Interface mutations in a nanobody designed against a bacterial thioesterase superfamily protein

The target was a thioesterase superfamily protein from Alphaproteobacteria. The site lay mainly on its β-strands and adjoining loops, where several arginines accompanied a set of small and aromatic side chains. All structures and binding effects described here, however plausible, were computed rather than measured.

Target sequence: MNLWLRVVAVIVSTFFRPRIPFSGDSVLRFRVWPHDLDINIHMNNARYMALMDLGRLDLIVRCGLWRRVLKDRWQPVIGAALVRFRRPLGPFQRFTLTSRVLGWDEKWLYIEHVLQSGATVACHAVVRGAFVAQGAVIPPQQVADLAGGGVSQPLPAWIAAWRDADRAFEPA

Starting nanobody sequence: QLQLVESGGGLVQAGGSMRLSCAASGTIKLYIMGWHRQAPGKQRELVAKIYGEETTYDDSVKGRFTISRDNTKNTVYLQMNSLKVEDTAVYYCAAQQPYDDHFRYWGQGTQVTVSS

The two are predicted to dock like this:
């Protein structure tokens, strides 16, 4: 089945699942179907990214933010992602998507995604994103406060290295 | 920098049971935790690993061994049932981050000896 049926199923189910804290884990379970496969008989890389969107949706709904997102017309935006493909997922393979807020700085919320089959990691990603309303970025701490998230956990040291690498792309 | 200390090893009769514990010096919630073993003259082999609530076992121990974790105590366990002489080895606790492709942190090991 294509991605649209999965999207609908996740959206419907997320409203019936228990709430999770802002710092909690979203866990979604999937299976690789034949239409997920690329020409090499592995799950398409774009499908990994599309499934990660569902993990972030599950987080937004279950941590209680979705009503504010709709009421105040917050627009989620993705600034960048680091994605590491570790092992391919083959036909009919079951896998789990775990999504969690790693933390935030003054500009970005960092969301970790892990796709795993059993305890073996198939794909690891971190997405940095924000909410925008009325042309302005909503400070990540304000988002966390609304969701009861407290102060940010310390971000892994490689996040700073990632931000430094981004500066290399800026004009002098 | 994550330090791991195994305990619970020793001598046990074949058919018996034993539980190994691995105490970590810091939080283990975000780590893939695993148990490896090395019999004399053999290469170290993965026995079981756990990440979140999901586990993976070597075929030789399925149904007999159970890996578990207690994130509040930063402790990983290996419950070993129906022990065989072939299970005799040094058992190591190990940890890796999800973005690593191999275990980076290792304990000193604990000896398990199964007598017939």
């Amino acid at each position: 089945m294509n991605l649209w049926l999965r999207v609908v199923a996740v959206i419907v189910s997320t409203f019936f699942r228990p709430r999770i804290p802002f710092s909690g884990d979203s866990v979604l379970r999937f299976r690789v179907w034949p239409h997920d496969l690329d020409i090499n008989i592995h799950m398409n890389n774009a499908r990994y990214m599309a499934l990660m969107d569902l993990g972030r949706l599950d987080l937004i709904v279950r941590c209680g933010l979705w009503r504010r997102v709709l009421k105040d017309r917050w627009q989620p935006v993705i600034g960048a992602a680091l994605v590491r493909f570790r092992r391919p997922l083959g036909p009919f393979q079951r896998f789990t998507l775990t999504s969690r807020v790693l933390g935030w700085d003054e500009k970005w919320l960092y969301i970790e995604h892990v796709l795993q089959s059993g305890a073996t990691v198939a794909c690891h990603a971190v997405v940095r994103g924000a909410f925008v309303a009325q042309g302005a970025v909503i400070p990540p701490q304000q988002v966390a406060d609304l969701a009861g998230g407290g102060v940010s956990q310390p971000l892994p040291a490689w996040i700073a290295a990632w931000r430094d690498a981004d500066r290399a792309f800026e004009p002098a | 920098q994550l330090q791991l200390v195994e305990s619970g090893g020793g001598l046990v009769q074949a058919g018996g049971s034993m539980r190994l514990s691995c105490a970590a010096s810091g939080t283990i919630k975000l780590y893939i935790m695993g148990w490896h073993r090395q019999a004399p003259g053999k290469q170290r082999e993965l026995v079981a690993k756990i990440y979140g609530e999901e586990t993976t076992y070597d075929d030789s121990v399925k149904g007999r061994f159970t890996i578990s974790r207690d994130n509040t105590k930063n402790t990983v366990y290996l419950q070993m049932n129906s022990l065989k002489v072939e299970d005799t080895a040094v058992y190591y606790c190990a940890a890796q981050q999800p973005y690593d492709d191999h275990f980076r942190y290792w304990g000193q090991g604990t000896q398990v000896t199964v007598s017939s």

Residues were numbered sequentially along each chain, without an antibody numbering scheme. Each candidate was made from and compared with the best design so far, termed the reference, which was initially the starting nanobody.

The first candidate carried Y99W in CDR3, where the binder's Tyr99 made backbone hydrogen bonds to target Arg84 and Arg86 and rested against His124 and Trp158. This variant was predicted to bind far less tightly than the reference. It could not be placed reliably on the target, so poor accommodation of the larger indole ring was only a possible explanation.

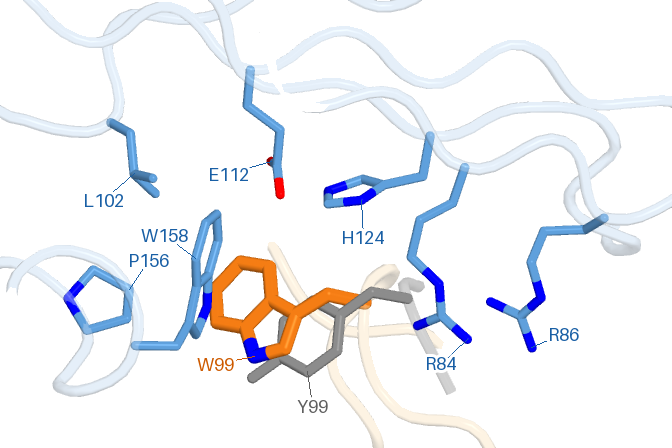
Y99W, with the old side chain in gray, the new one in orange and target residues, including Arg84, His124 and Trp158, in blue. The close-ups each come from a single predicted structure, whose polar contacts are dashed; the text follows the consensus of the predictions, so the two can differ.

E54S shortened the binder's Glu54, a CDR2 residue that formed a salt bridge with target Arg29 and lay against Gln116 and Gly118. Swapping in serine was expected to leave the nanobody a much weaker binder. No dependable binding geometry emerged, perhaps because a neutral hydroxyl could not replace the charge pairing.

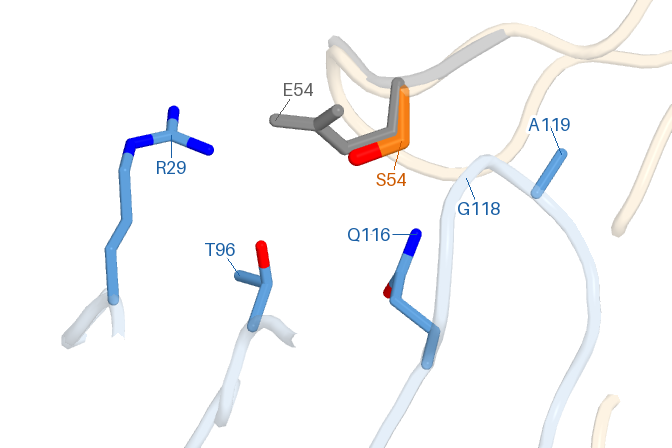
E54S laid onto the reference pose, beside target Arg29, Gln116 and Gly118.

The next candidate combined Y51F with Y99W. Besides changing the ring against target His124 and Trp158, it removed the hydroxyl of binder Tyr51, which hydrogen-bonded to target Arg100. This CDR2 tyrosine also contacted Val114, Gln116 and Ala119 and made a backbone hydrogen bond to Gln116. The pair was flagged in prediction as probably far looser than the reference. Its placement was uncertain, and since Y99W alone had fared similarly, the effect of Y51F could not be separated.

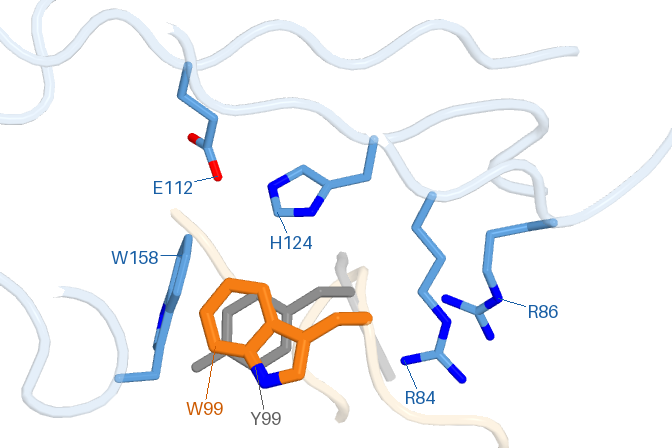
Y99W in the Y51F/Y99W candidate, with target Arg84, Arg86, His124 and Trp158.

K49Q neutralized the binder's Lys49 in CDR2, which lay along target Ala119 and Thr120 and hydrogen-bonded to the latter. Computed affinity after this mutation was greatly reduced. No trustworthy complex was obtained. Glutamine can also donate hydrogen bonds, so the reach or charge of lysine may have mattered.

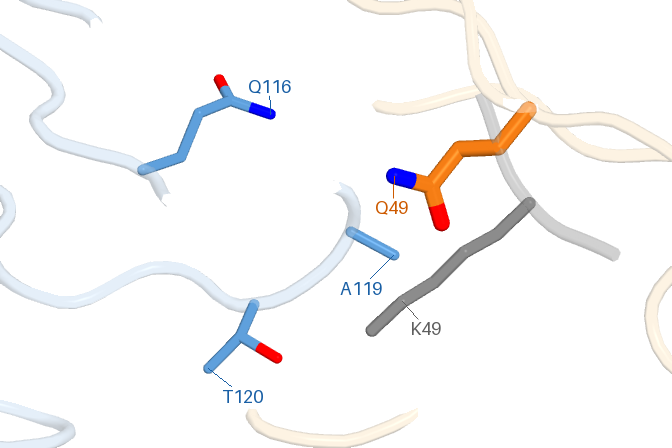
K49Q, with target Gln116, Ala119 and Thr120.

Y51N and P98I were then introduced together, replacing the binder tyrosine that reached target Arg100 and the CDR3 proline that touched target Val114. This variant was predicted to bind less tightly than the reference. Its contacts could not be assigned with confidence. Loss of aromatic surface, loss of proline's backbone restraint, or both could have been responsible.

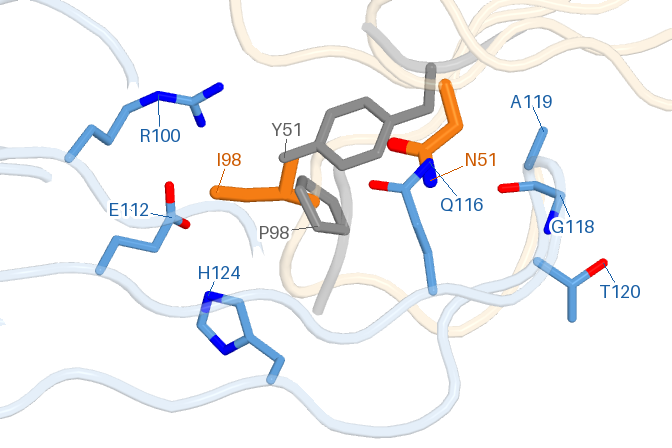
Y51N and P98I laid onto the reference pose, with target Arg100, Gln116, Ala119 and His124.

E54G removed the binder side chain that paired with target Arg29 and leaned on Gln116 and Gly118. Swapping in glycine was expected to make the nanobody a stronger binder, and this candidate became the reference. Gly54 only grazed target Gln116, Gly118 and Ala119. Elsewhere, binder Tyr51 gained contact with target Val121 and lost its hydrogen bond to Arg100, while binder Pro98 exchanged target Val114 for His124. Given the serine result, a smaller side chain was not enough. Glycine's lack of a β-carbon, or its backbone freedom, may have let the loop settle differently.

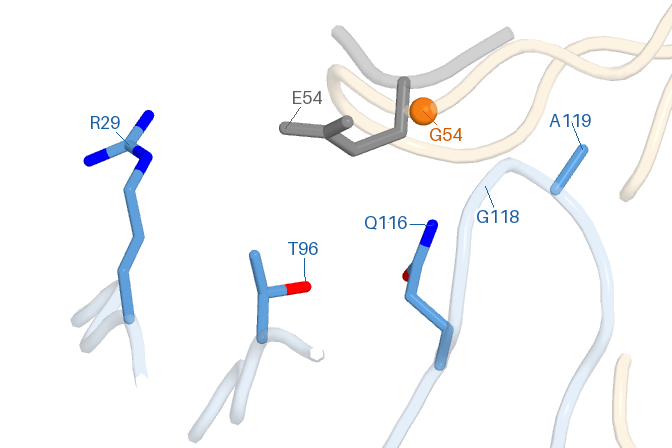
E54G, with target Arg29, Gln116, Gly118 and Ala119.

Y99W was next examined in the Gly54 background, where binder Tyr99 made a backbone hydrogen bond to target Arg84 and sat against His124 and Trp158. The prediction marked it as probably looser than the reference. Trp99 kept the hydrogen bond and the His124 contact, but leaned on Arg84 in place of Trp158. Losing that aromatic partner may have accounted for the difference.

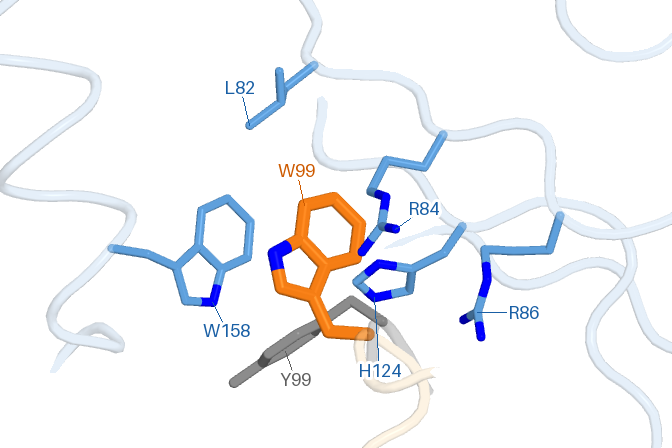
Y99W in the Gly54 background, with target Leu82, Arg84, His124 and Trp158.

L30H altered CDR1, where the binder's Leu30 rested against target Arg100. Predicted affinity after this mutation was greatly improved, and His30 joined Gly54 in the reference. The histidine kept that contact and added hydrogen bonds to target Asp25 and Arg100. Binder Lys49 and Pro98 regained contact with target Thr120 and Val114, respectively, although binder Lys29 lost a salt bridge to Asp25. An imidazole can both donate and accept hydrogen bonds, which probably suited this neighboring acid and base better than leucine's hydrocarbon did.

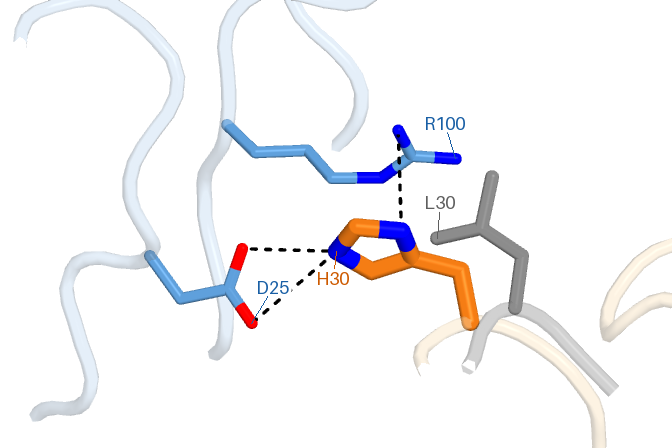
L30H, with target Asp25 and Arg100.

P98F replaced the binder's Pro98, which now touched target Val114 and His124 and made a backbone hydrogen bond to Arg86. The variant was predicted to bind far less tightly than the reference. Phe98 retained the hydrogen bond and the His124 contact but met Val121 instead of Val114. Although binder Tyr99 gained a backbone hydrogen bond to target Arg86, binder His30 lost its bond to Asp25 and its packing against Arg100, and binder Lys49 no longer lay against Thr120. The bulky ring seemed to have disturbed the seating of all three binding loops.

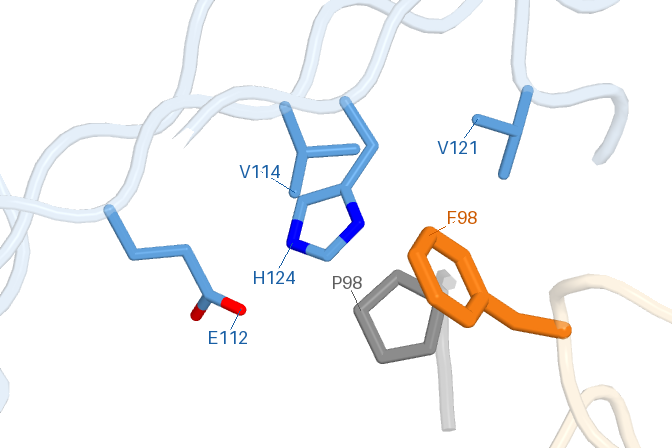
P98F, with target Glu112, Val114, Val121 and His124.

T56D placed a charge at the binder's Thr56 in CDR2, which hydrogen-bonded to the backbone of target Ala119. Swapping in aspartate was expected to leave a much weaker binder. The modelling gave no reliable arrangement of the two chains. If the threonine hydroxyl had been donating to a backbone carbonyl, a carboxylate could not have taken over that role.

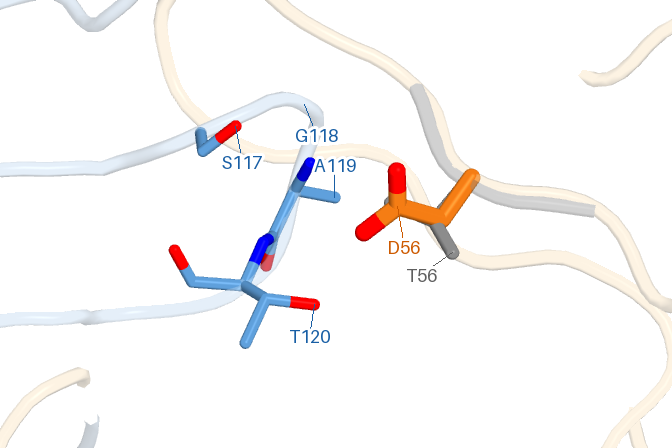
T56D laid onto the reference pose, with target Ser117, Gly118, Ala119 and Thr120.

Another candidate paired Y51L with Y99W. Binder Tyr51 had contacted target Val114, Gln116, Ala119 and Val121, and binder Tyr99 had contacted His124 and Trp158. The pair was flagged in prediction as probably tighter than the reference, and both mutations were carried forward. Leu51 touched only Gln116 and Ala119, whereas Trp99 reached target Pro156 as well as His124 and Trp158. Their backbone hydrogen bonds to Gln116 and Arg84 persisted, while binder Pro98 lost contact with His124. Since tryptophan alone had twice been unfavorable, leucine may have allowed a seating that accommodated the indole. However, His30 was also new since those comparisons, and Y51L was never examined alone, so neither mutation could be credited separately.

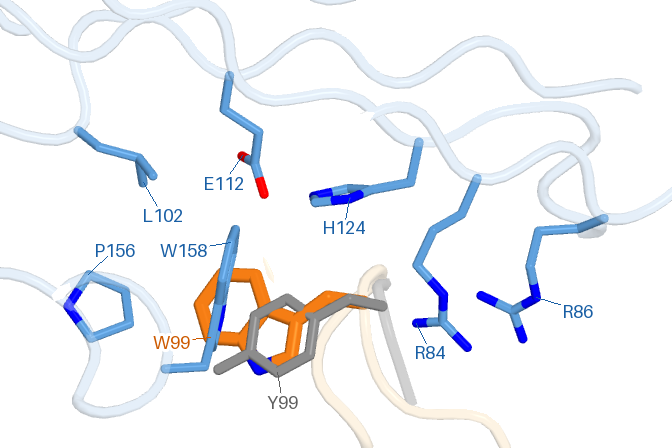
Y99W in the Y51L/Y99W candidate, with target Arg84, His124, Pro156 and Trp158.

D100Y changed the binder's Asp100 in CDR3, whose contact was a backbone hydrogen bond to target Arg86. Computed affinity after the mutation was essentially unchanged, and the reference was retained. Tyr100 made the same bond, which suggested that the main chain mattered more here than the side chain.

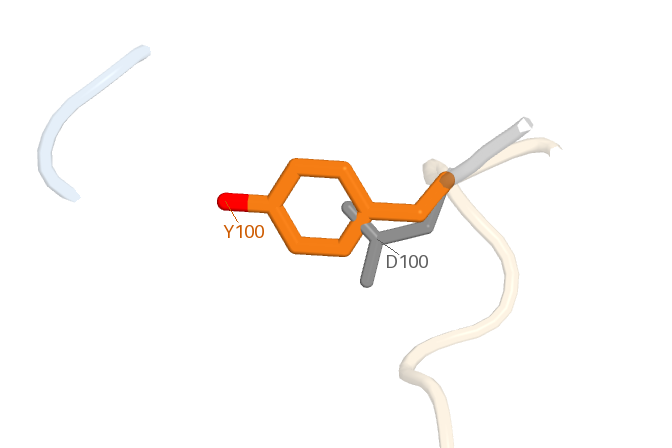
D100Y, with no target residue near enough to be drawn.

G54K and W99E together introduced charges at the binder glycine that skirted target Gln116, Gly118 and Ala119 and at the tryptophan lying against target His124, Pro156 and Trp158. This variant was predicted to bind far less tightly than the reference. It had no well-defined position on the target. Lysine might have crowded the loop or repelled target Arg29, and glutamate would have forfeited aromatic packing, but these effects were not isolated.

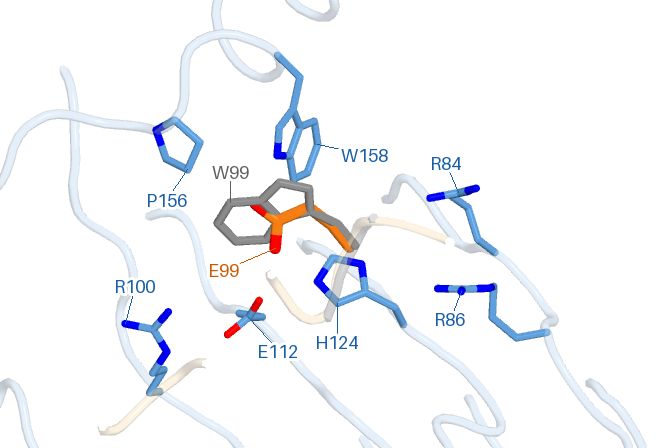
W99E in the G54K/W99E candidate, laid onto the reference pose, with target Arg84, His124, Pro156 and Trp158.

H30R replaced the binder's His30, which both touched and hydrogen-bonded to target Asp25 and Arg100. Swapping in arginine was expected to make the nanobody a weaker binder. Arg30 still contacted Arg100, but it lost both hydrogen bonds and brought two positive charges close together, a likely source of the penalty.

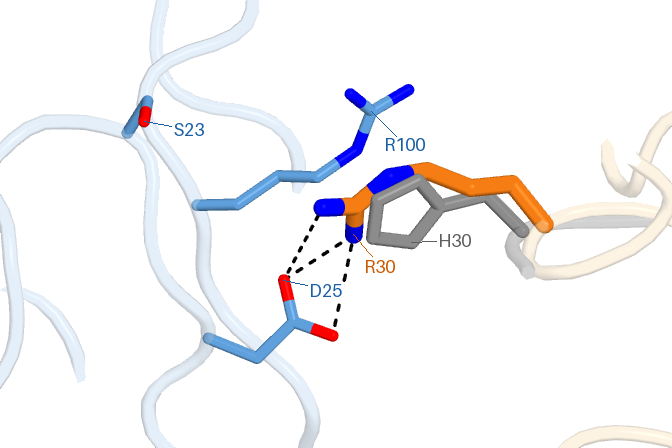
H30R, with target Ser23, Asp25 and Arg100.

G54M added a long, nonpolar side chain where the binder's Gly54 lightly brushed target Gln116, Gly118 and Ala119. The prediction marked it as probably far looser than the reference. No convincing complex was found. One reading of all the variants at this position was that any side chain carried a cost, which only glutamate partly repaid through its salt bridge.

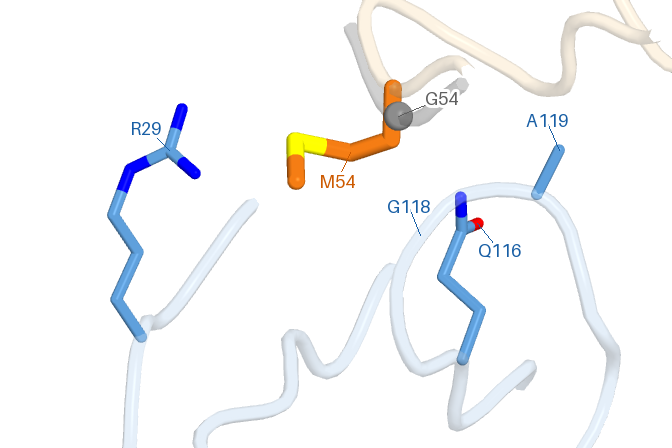
G54M, with target Arg29, Gln116, Gly118 and Ala119.

The best design overall carried L30H, Y51L, E54G and Y99W. It was predicted to bind far better than the starting nanobody, and its interface was modelled with confidence.

Final nanobody sequence: QLQLVESGGGLVQAGGSMRLSCAASGTIKHYIMGWHRQAPGKQRELVAKILGEGTTYDDSVKGRFTISRDNTKNTVYLQMNSLKVEDTAVYYCAAQQPWDDHFRYWGQGTQVTVSS

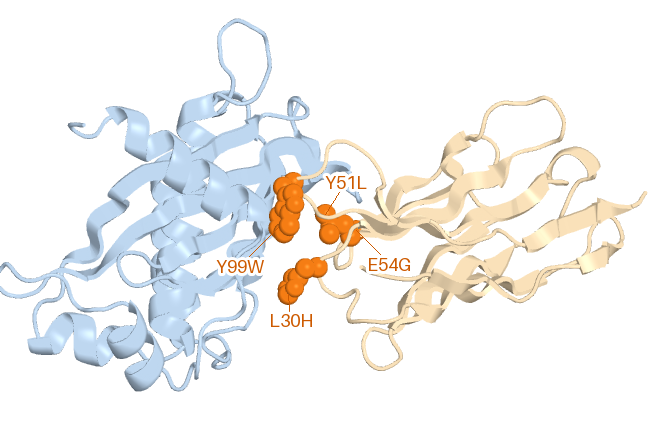
The whole final complex, with the target in pale blue, the binder in pale orange and the side chains that differ from the start as orange spheres.

Taken together, the predictions favored a binder that engaged this target through all three loops. In CDR1, position 30 was best served by histidine, able to hydrogen-bond to both target Asp25 and Arg100. In CDR2, they favored glycine at 54, with Lys49 and Thr56 bonding to target Thr120 and the Ala119 backbone. In CDR3, they favored compact proline at 98 and an aromatic ring at 99 against target His124 and Trp158, with tryptophan preferred only in the company of binder Leu51 and His30. Binder position 100 accepted either aspartate or tyrosine. The final model also contained salt bridges from binder Glu53 to target Arg29 and from binder Asp101 to target Arg84 and Arg86, although neither acid was varied. The binder changes to avoid, by these predictions, were arginine at 30, glutamine at 49, a side chain at 54, aspartate at 56 and a bulky ring at 98.